# Fitting a nanobody to stage V sporulation protein S

This site on bacterial stage V sporulation protein S poses a mixed chemical problem. A strand offers backbone hydrogen bonds beside the hydrophobic face of a helix, while the end of that helix and the following loop carry acidic side chains. A binder must accommodate both surfaces at once.

Target sequence: MELIKVSGNSRTSAVAGAIAGVIREHGEASVQAIGAQAVNQAVKALALAQRYLKRDNLEIYMRAEFVDIEIEDKVRTAIRFLVDSRSVEGLADDEDAIA

Starting nanobody (VHH): EVQLVESGGGLVQPGGSLRLSCAASGFRFTRSINIHWVRRAPGKGEELVARLYSYKGSTYYADSVKGRFTISADISKNTAYLQMNSLRVEDTAVYYCAREQRVYDFGGPTSTEFHWGQGTLVTVSS

Backbone model:
Amino acid sequence: MELIKVSGNSRTSAVAGAIAGVIREHGEASVQAIGAQAVNQAVKALALAQRYLKRDNLEIYMRAEFVDIEIEDKVRTAIRFLVDSRSVEGLADDEDAIA
Amino acid sequence: EVQLVESGGGLVQPGGSLRLSCAASGFRFTRSINIHWVRRAPGKGEELVARLYSYKGSTYYADSVKGRFTISADISKNTAYLQMNSLRVEDTAVYYCAREQRVYDFGGPTSTEFHWGQGTLVTVSS
Repeated sequence: MELIKVSGNSRTSAVAGAIAGVIREHGEASVQAIGAQAVNQAVKALALAQRYLKRDNLEIYMRAEFVDIEIEDKVRTAIRFLVDSRSVEGLADDEDAIA
Repeated sequence: EVQLVESGGGLVQPGGSLRLSCAASGFRFTRSINIHWVRRAPGKGEELVARLYSYKGSTYYADSVKGRFTISADISKNTAYLQMNSLRVEDTAVYYCAREQRVYDFGGPTSTEFHWGQGTLVTVSS
């Protein structure tokens, strides 16, 4: 499963494009954020990626988990979204679908 | 935290078979697992033996092992395998498994990470 690390100053559209690209190629993705600002950007990017993926008749869904990671010899707690996908007929015809 | 442990190596006669296992801990196999088997023979460099990318069902085998070796994975057991048949003296090596993960870092560069096991020795000898 490929990993997407999000920062608090990440552009939502750039992160969403990466999520959609990974889902198209691999069917699933891991999205990781540390801190409130990065989590906010990650959630926004997930919502936007769903709109992109409707064109592919793909619906994404996720669950969140805590993960401890080591940064510069200190342990930080991150939120990791485990993102999966499924095919759903007719999503490409949805008004919210975008390219 | 991420660990891979190989097992199933040993001494076998030419023409024999072995099944190597690669058990993962610290992460779960998913339908998009990317696993490599690599070997290092005495006095030689590394050779990619087999690769499995489970999402697309793609496999790769080195020409030297095609038709004799089969890579597989069992998601429910969190384990990958290398079935080695019709073994030859030239297959003598330490065999390593590795997990490949692409990392897109929006605070840094995109990279590819490999997590390696410690290896298991296969000796093919009369």

All structures and outcomes here are computed, and none has been confirmed by experiment. Numbering is sequential along each chain and follows no antibody scheme.

Initially, binder residues 102 to 106 in CDR3 run along the target strand at Leu3 to Lys5. CDR1 meets the target loop at Gly27 and Glu28, and CDR2 covers target Glu25 and His26 at the helix end. Each step mutates the working design, meaning the best nanobody so far.

Step 1. The combination p.Tyr55Phe + p.Tyr104Lys + p.Asp105Pro is expected to reduce affinity greatly. Binder Tyr104 normally packs against target Glu2, Ile4 and Val22 while its backbone pairs with the strand. The variant cannot be placed reliably, so any explanation is tentative: lysine may replace the ring poorly, and proline may distort the paired segment. The starting design is retained.

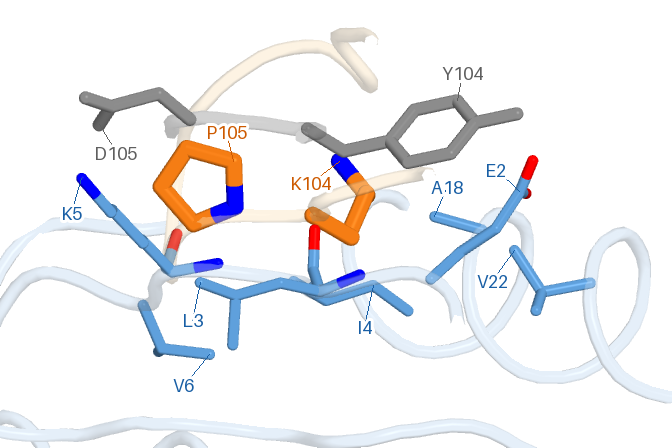
Mutations p.Tyr104Lys + p.Asp105Pro are overlaid on the earlier pose, with old side chains gray, new ones orange and target residues, including Ile4, Lys5 and Val22, blue. Only one of the repeated predictions is pictured each time, with dashes for its possible hydrogen bonds; some don't hold up in repeat predictions, and the text doesn't count them.

Step 2. With p.Arg31Lys + p.Ile33Leu, the nanobody is a better predicted binder and becomes the working design. Binder Lys31 keeps the salt bridge to target Asp84 and the hydrogen bond to the Gly27 backbone, but gives up arginine's bonds to Ser85 and its bridge to Glu28. Binder Ser32 gains a hydrogen bond to the target Met1 backbone, while position 33 makes no lasting contact. CDR1 may sit more favorably through either mutation.

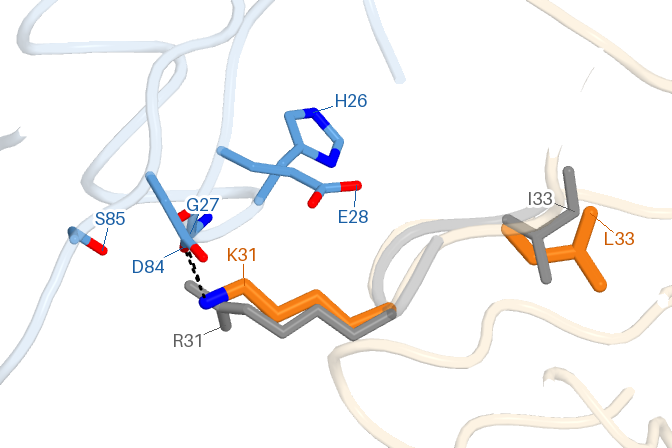
Mutations p.Arg31Lys + p.Ile33Leu appear with target Gly27, Glu28, Asp84 and Ser85.

Step 3. The single mutation p.Asn34Val is expected to enhance affinity and is carried forward. Valine only grazes target His26, where asparagine had no stable contact. Elsewhere, binder Lys56 gains packing and a salt bridge with target Glu25, while binder Thr30 loses its packing and Tyr53 a hydrogen bond. The benefit may therefore be indirect, arising from resettled loops.

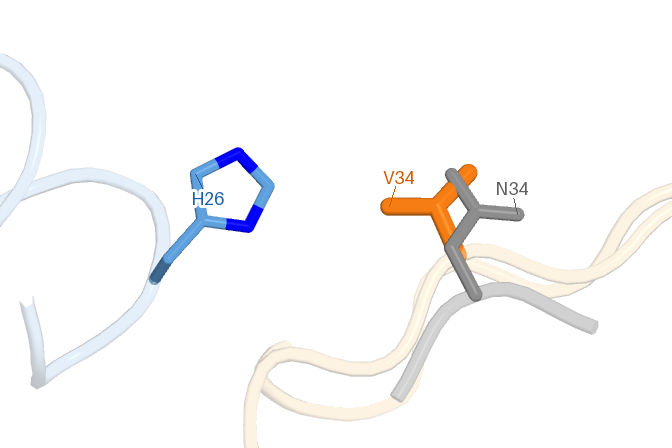
Mutation p.Asn34Val is shown beside target His26.

Step 4. Introducing p.Arg102Lys + p.Ser111Thr gives a better predicted binder, and both mutations are kept. Like arginine, binder Lys102 lies against target Glu2 and pairs its backbone with target Leu3, preserving a positive charge near an acidic residue. Binder position 111 has no persistent contact before or after. The contacts do not explain the gain.

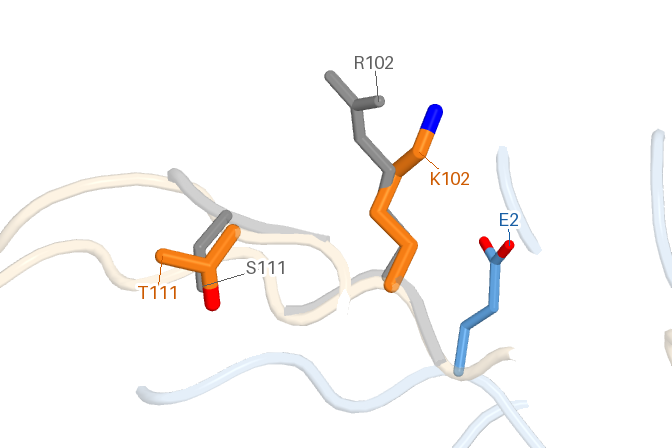
Mutations p.Arg102Lys + p.Ser111Thr are drawn with target Glu2.

Step 5. The p.Lys31Asn + p.Tyr104Asn variant is a far poorer predicted binder and is discarded. No dependable bound arrangement emerges. Neutral asparagine cannot reproduce the salt bridge from binder Lys31 to target Asp84, and it offers little of the surface that binder Tyr104 lays on target Ile4 and Val22. Either loss could be responsible.

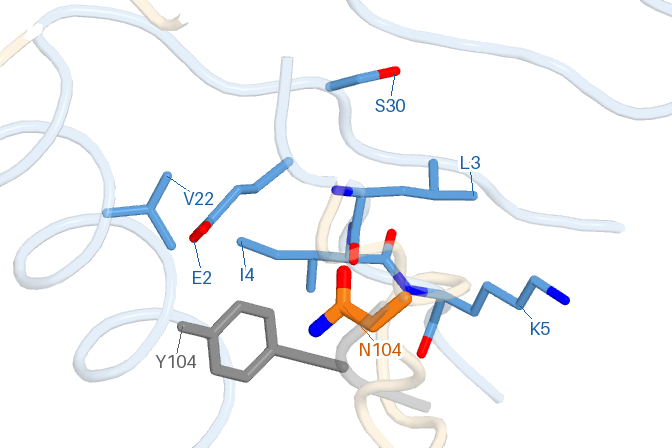
Mutation p.Tyr104Asn is overlaid on the earlier pose near target Glu2, Ile4 and Val22.

Step 6. Together, p.Ser32Leu + p.Gln101Leu are expected to reduce affinity sharply, and neither is kept. Both original binder residues hydrogen-bond to the target Met1 backbone, and the serine also bonds to target Glu28. Leucine side chains cannot make such bonds and may crowd the serine's niche, although the variant's placement is too uncertain to show this.

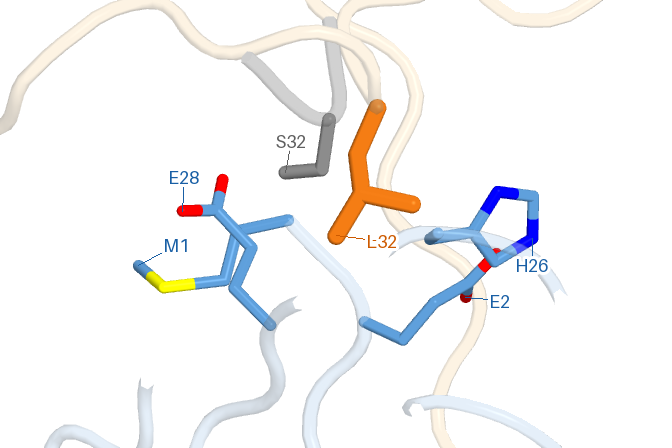
Mutation p.Ser32Leu appears among target Met1, Glu2, His26 and Glu28.

Step 7. The pair p.Arg28Thr + p.Tyr53Ser leaves predicted affinity essentially unchanged, so the working design stands. Binder position 28 has no regular partner on the target, and position 53 only brushes target His26 as either tyrosine or serine. That ring appears dispensable at this stage.

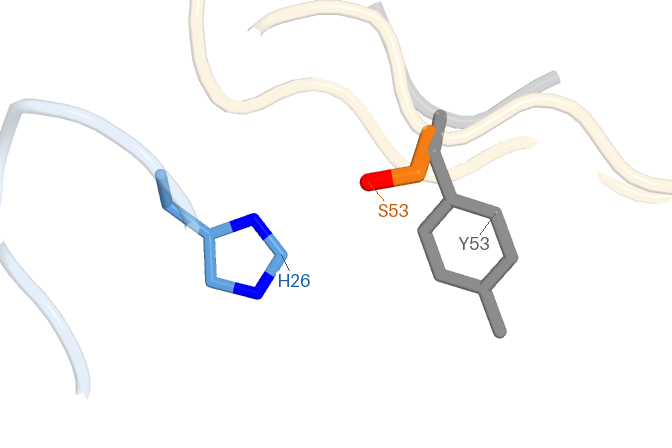
Mutation p.Tyr53Ser is shown next to target His26.

Step 8. On its own, p.Lys102His makes a poorer predicted binder and is set aside. Histidine keeps the backbone pairing with target Leu3 and adds a hydrogen bond from its backbone to target Glu2. However, binder Tyr104 loses its hydrogen bond and packing with that glutamate. A flexible cation may hold the acidic side chain in place better than a mostly neutral ring does.

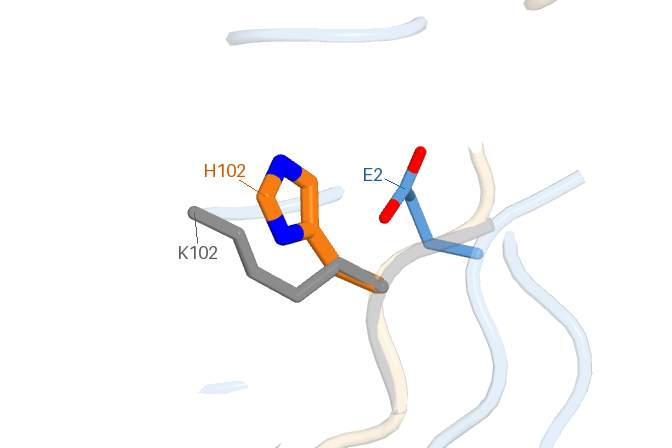
Mutation p.Lys102His is drawn beside target Glu2.

Step 9. Combining p.Tyr53Ser + p.Ser54Ala + p.Thr110Ser is expected to enhance affinity, and all three enter the working design. Binder residue 53 still only skims target His26, and the other two make no sustained contact, so the interface offers no clear explanation. Because p.Tyr53Ser also belongs to the neutral pair in step 7, its companions may contribute, perhaps through loop shape.

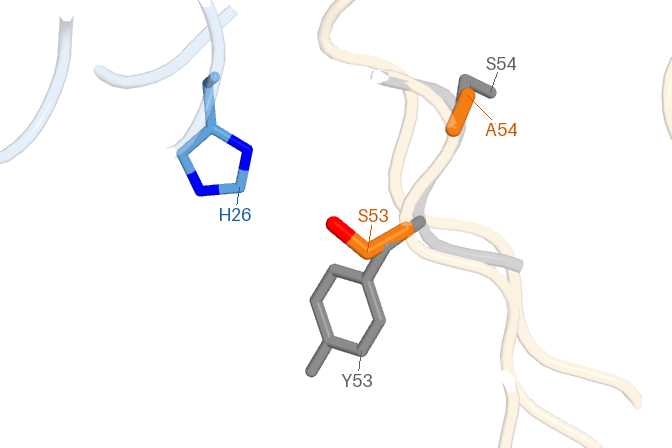
Mutations p.Tyr53Ser + p.Ser54Ala appear with target His26.

Step 10. With p.Tyr55Gln + p.Lys102Leu, the design is a much poorer predicted binder and is dropped. Binder Tyr55 spans target Glu25, His26 and Gly27, whereas glutamine engages only the histidine, albeit with new hydrogen bonds. Binder Leu102 keeps the strand pairing but removes a positive charge beside target Glu2, and binder Lys31 loses its bond to target Gly27. Reduced coverage and lost charge may both matter.

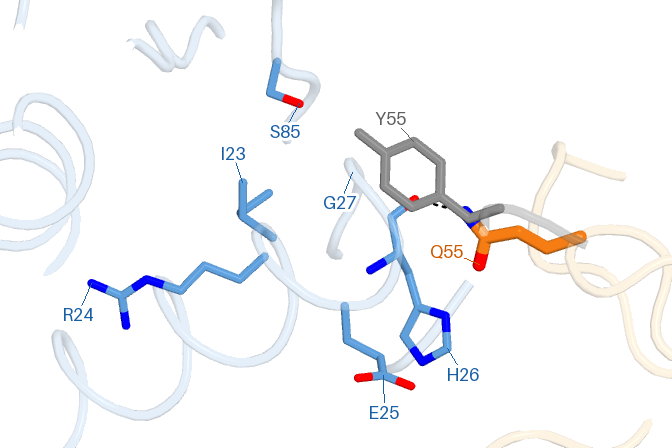
Mutation p.Tyr55Gln is shown with target Glu25, His26 and Gly27.

Step 11. Mutations p.Lys31Arg + p.Tyr55Arg are expected to reduce affinity substantially and are not adopted. Binder Arg31 regains a salt bridge to target Glu28. Binder Arg55 hydrogen-bonds to the target Glu25 backbone but no longer covers Gly27, and binder Lys56 loses its packing against target Glu25. Added polar contacts apparently need not compensate for disturbed packing, even on an acidic surface.

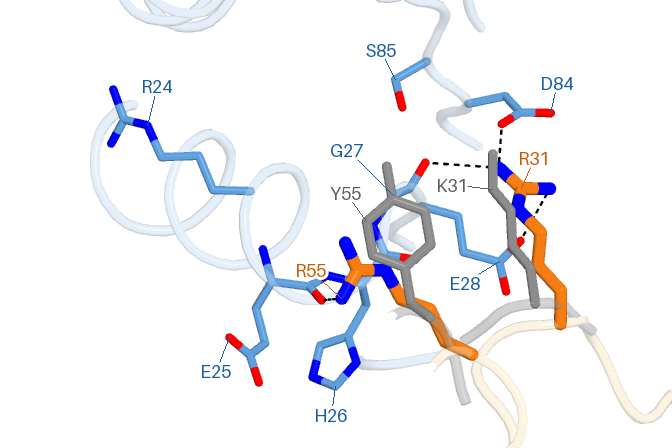
Mutations p.Lys31Arg + p.Tyr55Arg are drawn with target Glu25, His26, Gly27, Glu28 and Asp84.

Step 12. The pair p.Lys56Glu + p.Lys102Tyr yields a far poorer predicted binder, leaving the working design in place. At binder position 56, a salt bridge with target Glu25 gives way to two neighboring negative charges. Binder Tyr102 retains the contacts with target Glu2 and Leu3 but lacks lysine's charge. Less favorable electrostatics at both positions is a plausible cause.

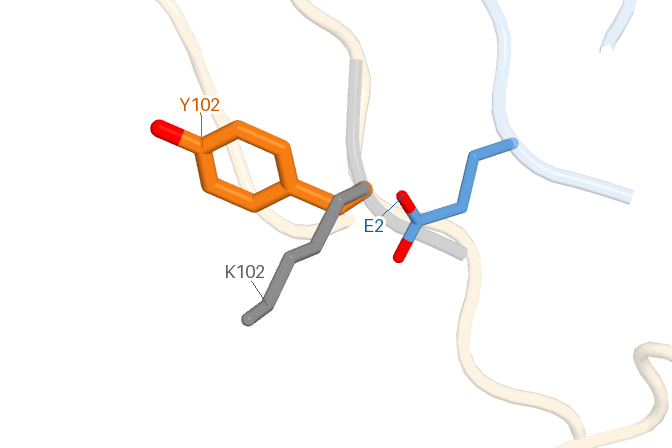
Mutation p.Lys102Tyr appears next to target Glu2.

Step 13. Introducing p.Tyr104Lys + p.Asp105Trp is expected to reduce affinity greatly, and the variant is discarded. Binder Lys104 preserves the backbone bonds to target Leu3 and Lys5 but loses the tyrosine's contacts with target Glu2, Ile4 and Val22. Binder Trp105 rests on target Lys5 and Val6. Strand pairing alone thus seems insufficient, although the tryptophan may carry a cost of its own.

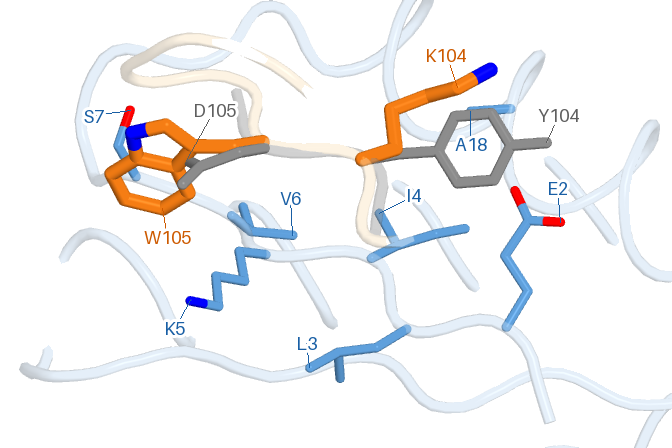
Mutations p.Tyr104Lys + p.Asp105Trp are shown along target Glu2 to Ser7.

Step 14. The p.Ser32Phe + p.Ser53Gln variant is a much poorer predicted binder and goes no further. Its position on the target is unresolved. Binder residue 53 is peripheral and accepts both tyrosine and serine, so suspicion falls mainly on phenylalanine, which replaces a small hydrogen-bonding residue tucked against target His26 and Glu28.

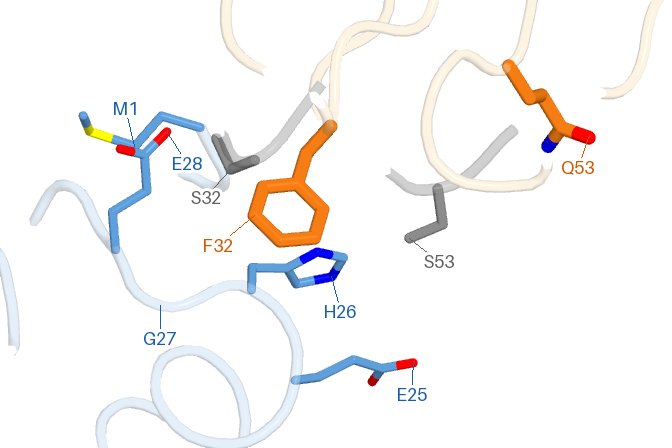
Mutations p.Ser32Phe + p.Ser53Gln appear with target Met1, His26 and Glu28.

Step 15. Pairing p.Ser32Val + p.Asp105Gln is expected to reduce affinity severely, so neither is retained. Again, no trustworthy complex is obtained. Valine is fairly small, but it is branched and lacks the hydroxyl that bonds to target Met1 and Glu28. This suggests a need for serine's chemistry, though altering binder Asp105 beside target Lys5 may also contribute.

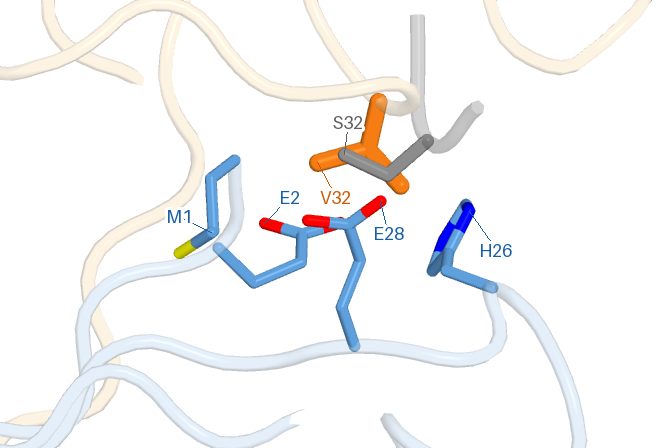
Mutation p.Ser32Val is drawn among target Met1, Glu2, His26 and Glu28.

Step 16. With p.Lys56Phe + p.Asp105Ser, the nanobody is a poorer predicted binder, and the working design stays. Binder Phe56 still lies against target Glu25 but cannot form the salt bridge. Binder Ser105 scarcely reaches target Lys5, against which aspartate packs. Each mutation removes a charge complementary to its neighbor, which may account for the decline.

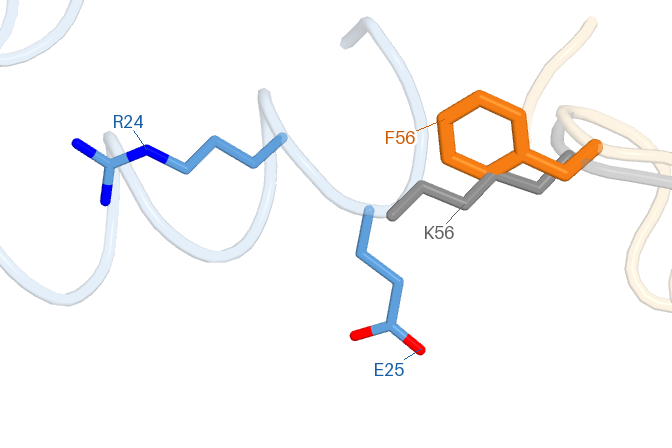
Mutation p.Lys56Phe is shown beside target Arg24 and Glu25.

Step 17. The set p.Tyr55Arg + p.Lys56Gly + p.Lys102Arg is expected to reduce affinity sharply and is rejected. Binder Arg55 bonds to the backbone of target Arg24 and Glu25 but leaves Gly27 uncovered. Binder Gly56 loses both packing and the salt bridge with target Glu25, while binder Arg102 keeps lysine's contacts. Moving the CDR2 positive charge by one position seems a poor substitute for the original ring and lysine.

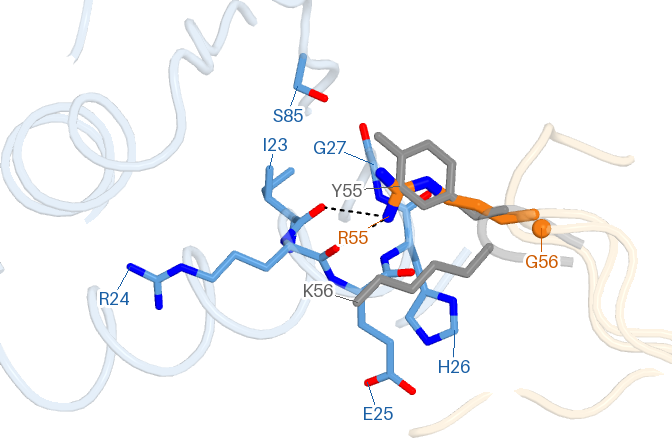
Mutations p.Tyr55Arg + p.Lys56Gly appear with target Arg24, Glu25, His26 and Gly27.

Step 18. The single mutation p.Val103Leu gives a poorer predicted binder and is not kept. Both side chains pack against target Leu3 and Lys5, so the contacts do not distinguish them. Valine's β-branching favors extended backbones and may better support this paired segment.

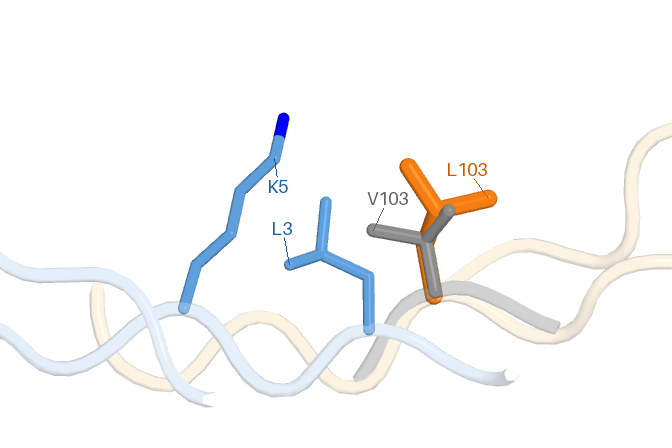
Mutation p.Val103Leu is drawn with target Leu3 and Lys5.

The best design overall is the one from step 9, a far better predicted binder than the starting nanobody, with a confidently modelled interface. It carries p.Arg31Lys + p.Ile33Leu + p.Asn34Val + p.Tyr53Ser + p.Ser54Ala + p.Arg102Lys + p.Thr110Ser + p.Ser111Thr.

Final sequence: EVQLVESGGGLVQPGGSLRLSCAASGFRFTKSLVIHWVRRAPGKGEELVARLSAYKGSTYYADSVKGRFTISADISKNTAYLQMNSLRVEDTAVYYCAREQKVYDFGGPSTTEFHWGQGTLVTVSS

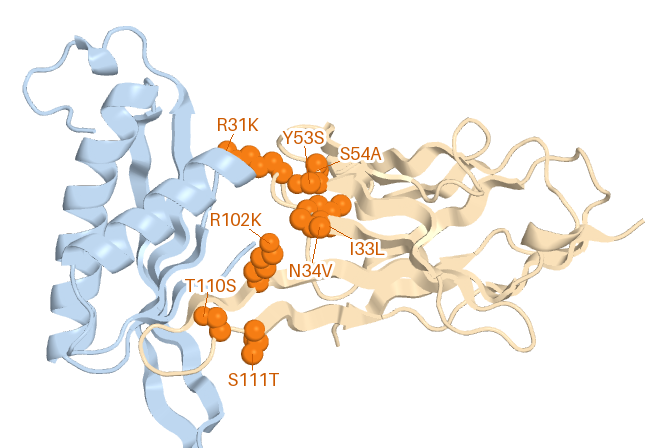
The final complex shows the target in pale blue and the binder in pale orange, with side chains that differ from the start as orange spheres.

Along the target strand, the predictions favor an extended CDR3 that pairs through the backbone of binder residues 102, 104 and 106. Single mutations support lysine over histidine at 102 and valine over leucine at 103. Combined mutations point to tyrosine at 104, covering target Ile4 and Val22, and less clearly to aspartate at 105, beside target Lys5. Binder Phe106 sits against the hydrophobic target residues Ile4, Ala14, Val15 and Ala18, but it is never varied.

Around the helix end and loop, the predictions favor binder Lys31 reaching target Asp84, a small hydroxyl-bearing Ser32 against target Met1 and Glu28, an aromatic Tyr55 across target Glu25 to Gly27, and a positive Lys56 beside target Glu25. These preferences are inferred from combined mutations, whereas valine at binder position 34 helps on its own despite minimal contact. In the binder, the predictions argue against hydrophobic replacements at 32, exchanging the rings at 55 or 104 for polar or charged chains, and removing the positive charges at 56 or 102.